User: An exposed tyrosine sits on a strand of the target, Protein DDI1 homolog 2, among small hydrophobic side chains and a rim of charges. I want to understand how a nanobody fits there.

The target sequence is: MGHHHHHHHHHHSSGHIEGRHMLLTVYCVRRDLSEVTFSLQVDADFELHNFRALCELESGIPAAESQIVYAERPLTDNHRSLASYGLKDGDVVILRQ

The starting nanobody is: EVQLAESGGGLVEPGGSLRLSCAASGRNFKDLIMGWGRQAPGKQRELVATIFPGGEAEYVDSVKGRFTISRDNAKNTVYLQMNSLKPEDTAVYYCNARKILPGRRVERSWGQGTQVTVSS

Model: That is the target's Tyr27, flanked by Val29, Val92 and Ile94. Numbering is sequential along each chain, not by an antibody scheme. All structures and binding outcomes here are computed estimates, and none has been measured. Each design is compared with the baseline, the best one so far.

User: The nanobody's Arg108, in CDR3, forms a salt bridge with target Glu35. What happens with Arg108 to Asn?

Model: The design is predicted to bind worse and is dropped. No reliable pose emerges; presumably a short, neutral amide cannot replace the charge pair.

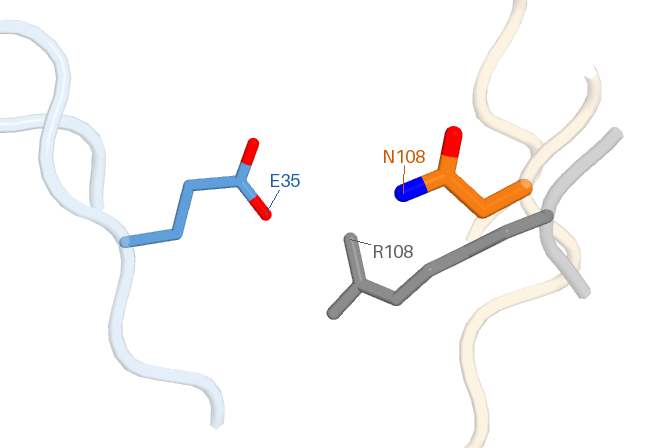
Arg108 to Asn near target Glu35, with the old side chain gray, the new one orange and target residues blue. Throughout, dashed lines are the polar contacts of just the one model drawn; the discussion ignores those that don't recur across predictions.

User: What about Glu56 to Lys, Pro102 to Thr and Arg104 to His together? In CDR2, Glu56 rests against target Arg96. In CDR3, Pro102 grazes target Thr25 and Gly90, while Arg104 lies on target Thr37 and Phe38.

Model: Computed binding goes down, so the baseline stays. The pose is uncertain. Lysine might repel target Arg96, but the three substitutions cannot be separated.

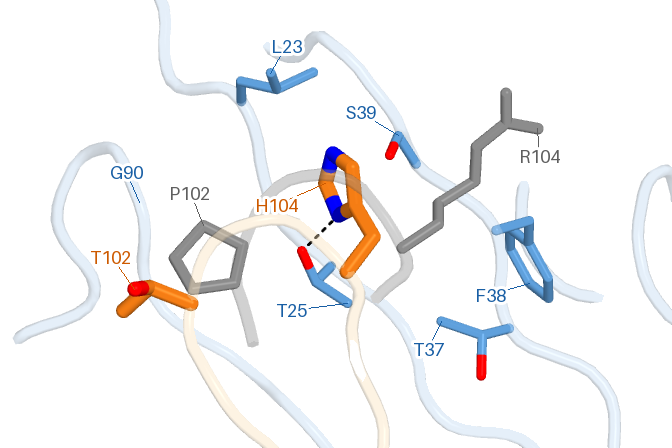
Arg104 to His and Pro102 to Thr, with target Thr25, Thr37, Phe38 and Gly90.

User: Ile100 in CDR3 sits against target Tyr27 and Val92. And Ile100 to Val?

Model: Predicted affinity rises, and this becomes the baseline. Valine keeps both contacts with one carbon fewer. It may fit more comfortably, though the contacts alone do not explain the gain.

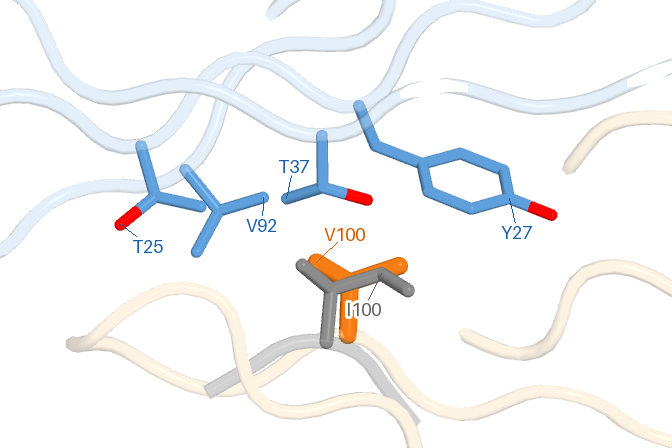
Ile100 to Val beside target Tyr27 and Val92.

User: Arg98 in CDR3 hydrogen-bonds to target Tyr27 and pairs with target Glu35. How does Arg98 to Tyr fare?

Model: It is far less likely to bind, by the model, and arginine stays. The nanobody has no dependable placement. A rigid, neutral ring probably cannot serve both partners as a flexible, charged arginine does.

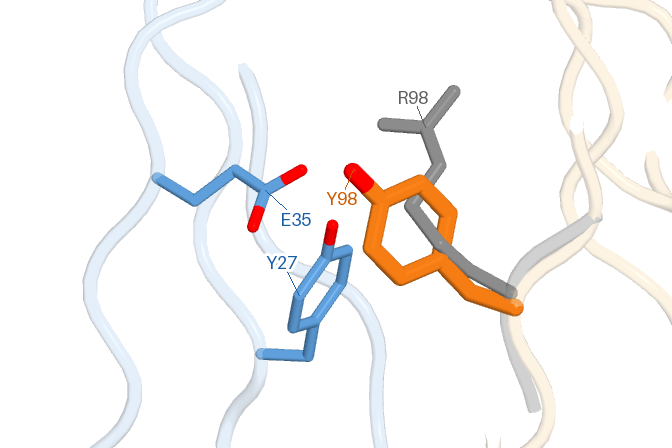
Arg98 to Tyr, laid onto the earlier design's pose, with target Tyr27 and Glu35.

User: Gly54 in CDR2 only brushes target Glu72. What does Gly54 to Asn do?

Model: Computed binding is about the same, so glycine is retained. Asparagine leans on target Glu72, but this polar contact apparently adds little.

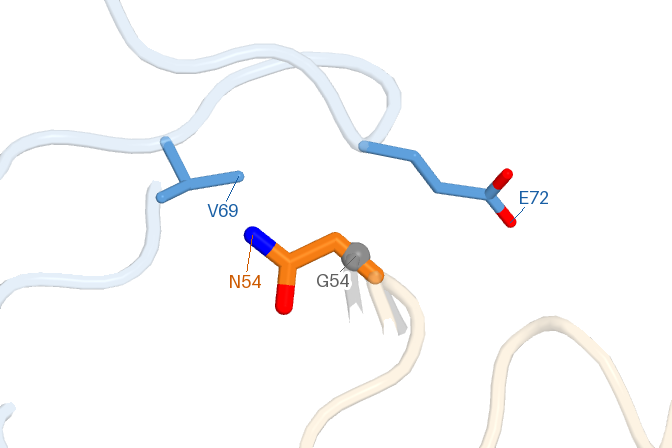
Gly54 to Asn near target Val69 and Glu72.

User: Consider Leu101 to Gly in CDR3, where leucine lightly touches target Thr25 and Val92.

Model: That underperforms in silico and is set aside. The model cannot settle on a pose. Leucine contributes little contact, so glycine may instead make the loop too flexible.

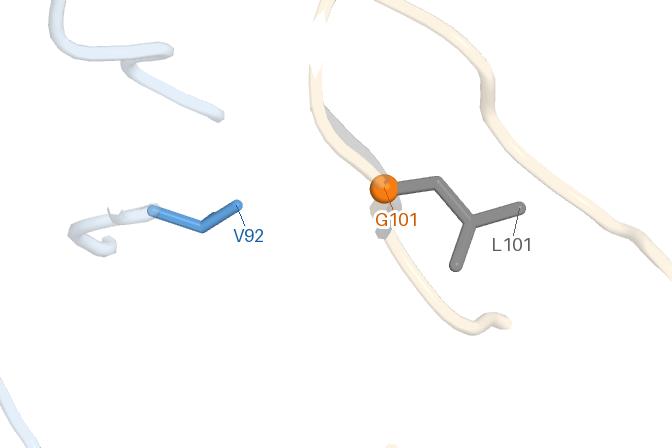
Leu101 to Gly beside target Val92.

User: Glu58 in CDR2 pairs with target Arg96 in the starting design, but in the baseline just skims target Leu33 and Gln97. What about Glu58 to Met?

Model: It is predicted to bind far better and becomes the baseline. Methionine nestles against target Val29, Leu33 and Arg96, suggesting that this patch prefers a flexible hydrophobic chain to a carboxylate. Elsewhere, the nanobody's Pro53 shifts from target Ile94 to Glu72, and its Arg104 gains a backbone hydrogen bond to target Thr25.

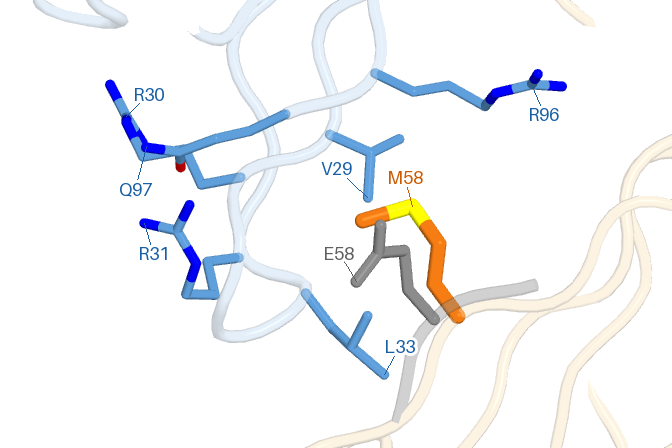
Glu58 to Met among target Val29, Leu33, Arg96 and Gln97.

User: Take Ile33 to Pro, Phe52 to Asp and Arg98 to Gly. Ile33 in CDR1 contacts target Tyr27, Phe52 in CDR2 covers target Val29, Ile94 and Arg96, and Arg98 engages target Tyr27 and Glu35.

Model: Predicted affinity falls sharply, and none is kept. No convincing complex forms in the model. Together they probably strip away central packing and polar bonds, though each one's share is unknown.

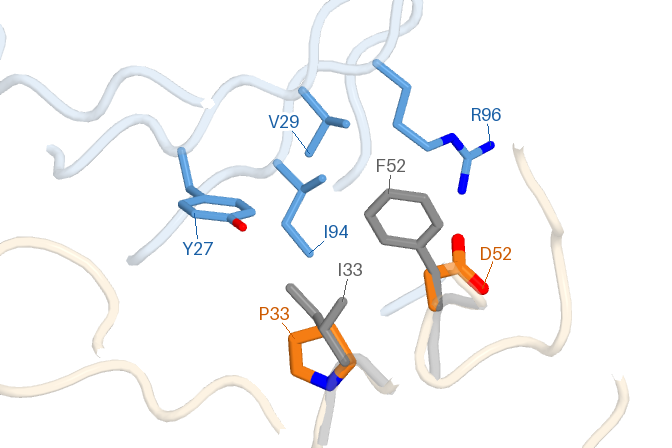
Phe52 to Asp and Ile33 to Pro, laid onto the earlier design's pose, with target Tyr27, Val29, Ile94 and Arg96.

User: Leu101 still grazes target Thr25 and Val92. What about Leu101 to Phe?

Model: Predicted affinity holds about level, leaving the baseline unchanged. The ring makes the same faint contacts, and the neighboring Pro102 settles against target Val92. This position seems to accept either bulky side chain.

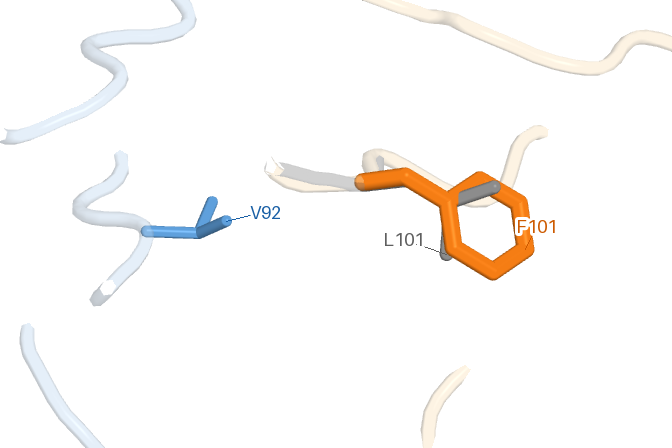
Leu101 to Phe beside target Val92.

User: Tyr59 in CDR2 has marginal contact with target Arg31 and Leu33. How does Tyr59 to Arg compare?

Model: Computed binding goes down steeply, so tyrosine remains. Arginine makes the same marginal contacts, which do not explain the drop. Repulsion from target Arg31 is one possibility.

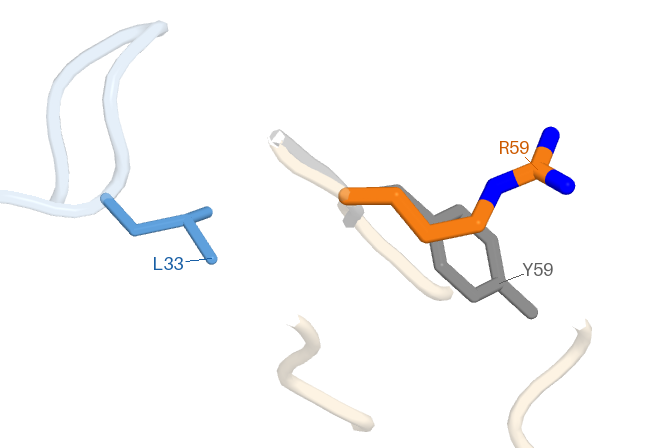
Tyr59 to Arg near target Leu33.

User: And Lys30 to Arg in CDR1? The lysine scarcely reaches target Glu72.

Model: It performs about equally in silico and is not adopted. Arginine keeps the charge and is just as peripheral, which probably explains the indifference.

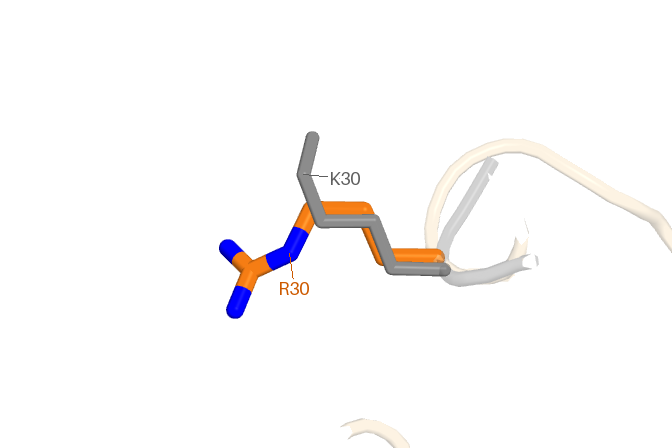
Lys30 to Arg, with no target residue close enough to be drawn.

User: Thr50 in CDR2 brushes target Leu33. What comes of Thr50 to Tyr?

Model: The model rates it much less likely to bind, and threonine stays. Its pose is unreliable. A large ring may simply lack room here, so light contact need not mean spare space.

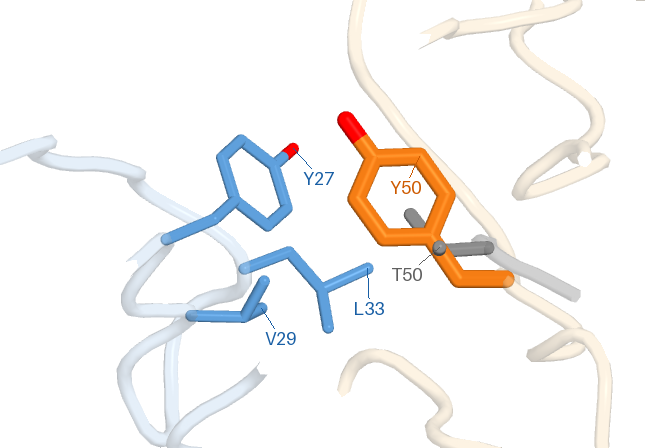
Thr50 to Tyr near target Tyr27, Val29 and Leu33.

User: Now Met58 to Lys, Arg104 to Pro and Val106 to Ile. Met58 lies against target Val29, Leu33 and Arg96. Arg104 bonds through its backbone to target Thr25 and contacts target Thr37, Phe38 and Ser39. Val106, also in CDR3, meets target Tyr27.

Model: The combination is predicted to bind worse and is discarded. Lysine only skims target Leu33, Arg96 and Gln97. Proline keeps target Thr37 and Phe38, but the backbone bonds to target Thr25 from nanobody positions 103 and 104 disappear. Ile106 adds target Thr37, and Pro102 meets target Val92. The losses plausibly outweigh these gains, with no single substitution isolated.

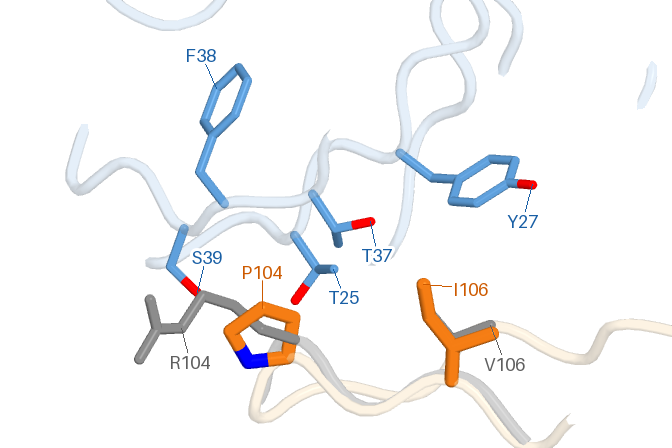
Arg104 to Pro and Val106 to Ile, with target Thr25, Tyr27, Thr37 and Phe38.

User: Arg108 still pairs with target Glu35. What does Arg108 to Asn do on this baseline?

Model: Predicted affinity falls again, so arginine is kept. Asparagine makes no lasting contact with the target, supporting the idea that the salt bridge matters.

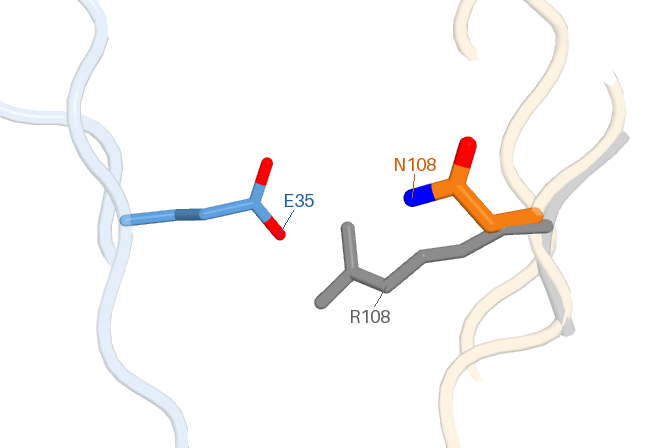
Arg108 to Asn near target Glu35.

User: What about Tyr59 to Leu, where tyrosine skims target Arg31 and Leu33?

Model: Computed binding hardly moves, and the baseline stands. Leucine makes the same light contacts. The ring therefore seems dispensable, and arginine's penalty more likely reflects its charge.

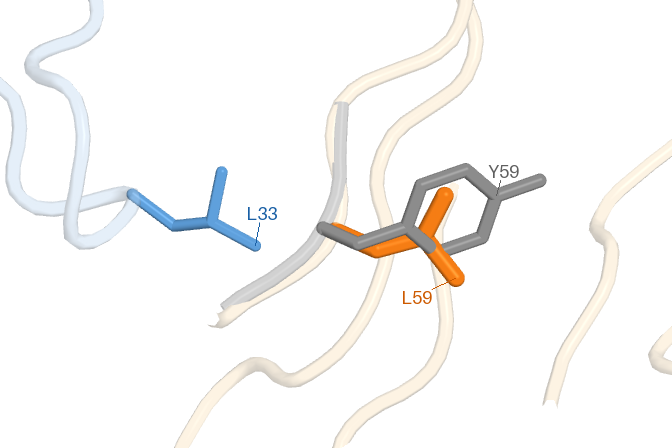
Tyr59 to Leu near target Leu33.

User: Phe52 covers target Val29, Ile94 and Arg96. What happens with Phe52 to Tyr?

Model: It underperforms badly in silico, so phenylalanine stays. Tyrosine keeps target Ile94 and Arg96 but loses Val29, and the nanobody's Arg104 loses its backbone bond to target Thr25. The added hydroxyl is probably hard to accommodate in this largely hydrophobic spot.

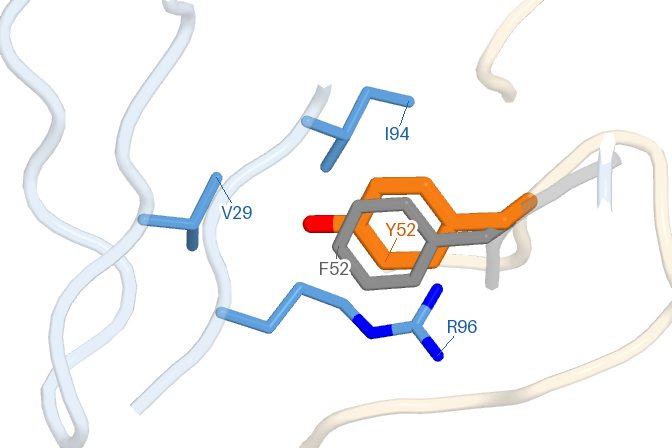
Phe52 to Tyr with target Val29, Ile94 and Arg96.

User: Consider Asn28 to Pro, Leu101 to Phe and Arg104 to Ala. Asn28 in CDR1 has no stable target contact, and Leu101 grazes target Thr25 and Val92. Arg104 has its backbone bond to target Thr25 and rests on target Thr37, Phe38 and Ser39.

Model: This design is more likely to bind, by the model, and all three enter the baseline. Pro28 remains off the target, and Phe101 touches it as lightly as leucine. Ala104 gives up only target Ser39, so the long side chain seems unnecessary. The nanobody's Asp31 also no longer sits near the like-charged target Glu72. That relief, or a stiffer CDR1, might help, but no one substitution can take the credit.

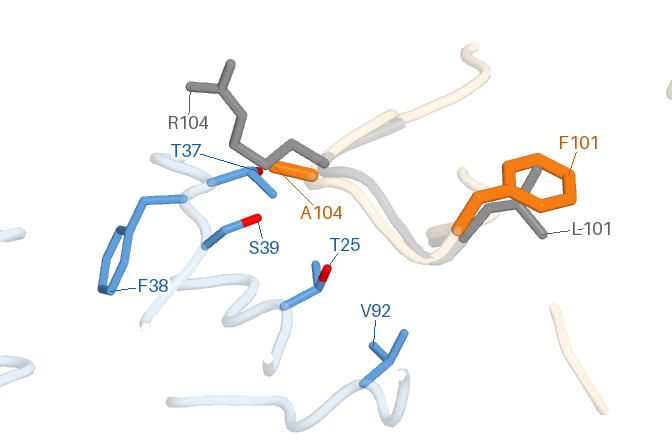
Arg104 to Ala and Leu101 to Phe, with target Thr25, Thr37, Phe38 and Val92.

User: What about Phe52 to Tyr, Gly54 to Pro and Ala104 to Val? Phe52 covers target Val29, Ile94 and Arg96, and Gly54 brushes target Glu72. Ala104 bonds to target Thr25 and contacts target Thr37 and Phe38.

Model: Computed binding goes down a long way, and the baseline holds. Tyr52 keeps all three partners, and Pro54 still brushes target Glu72. Val104 adds target Ser39 but lacks the backbone bond. The nanobody's Ile33 and Pro102 gain target Ile94 and Val92, respectively. Tyrosine is a suspect given its result alone, although the other substitutions may contribute.

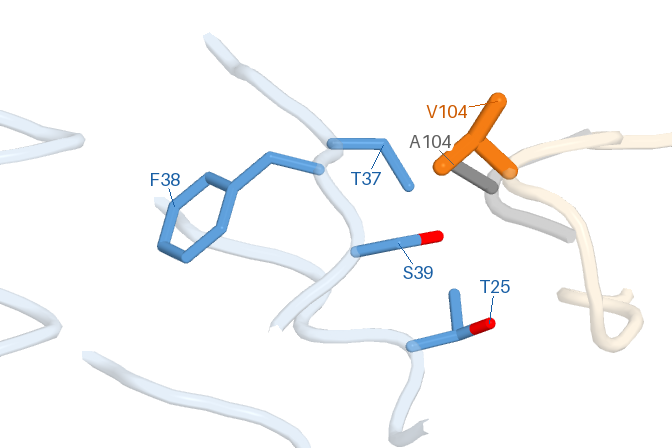
Ala104 to Val with target Thr25, Thr37, Phe38 and Ser39.

User: Which design is best overall?

Model: The one carrying Asn28 to Pro, Glu58 to Met, Ile100 to Val, Leu101 to Phe and Arg104 to Ala. It is predicted to bind far better than the start, with a confidently modelled interface.

Its sequence is: EVQLAESGGGLVEPGGSLRLSCAASGRPFKDLIMGWGRQAPGKQRELVATIFPGGEAMYVDSVKGRFTISRDNAKNTVYLQMNSLKPEDTAVYYCNARKVFPGARVERSWGQGTQVTVSS

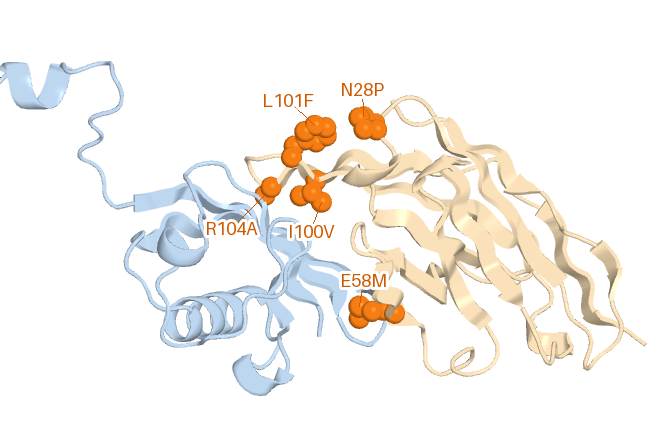
The final complex, with the target pale blue, the nanobody pale orange and side chains that differ from the start as orange spheres.

User: What does this target want from a binder?

Model: The predictions favor hydrophobic cover for its strands: the nanobody's Phe52 over target Val29, Ile94 and Arg96, Met58 against target Val29, Leu33 and Arg96, and Ile33, a compact Val100 and Val106 around target Tyr27.

Polar anchors complete the modelled fit. The nanobody's Arg98 hydrogen-bonds to target Tyr27, its Arg108 pairs with target Glu35, and its Glu56 with target Arg96. The backbone of its Gly103 and Ala104 bonds to target Thr25.

In the nanobody, the predictions argue against tyrosine at 50, 52 or 98, arginine at 59, glycine at 101 and asparagine at 108. They favor a close hydrophobic fit with those charge pairs and backbone bonds intact.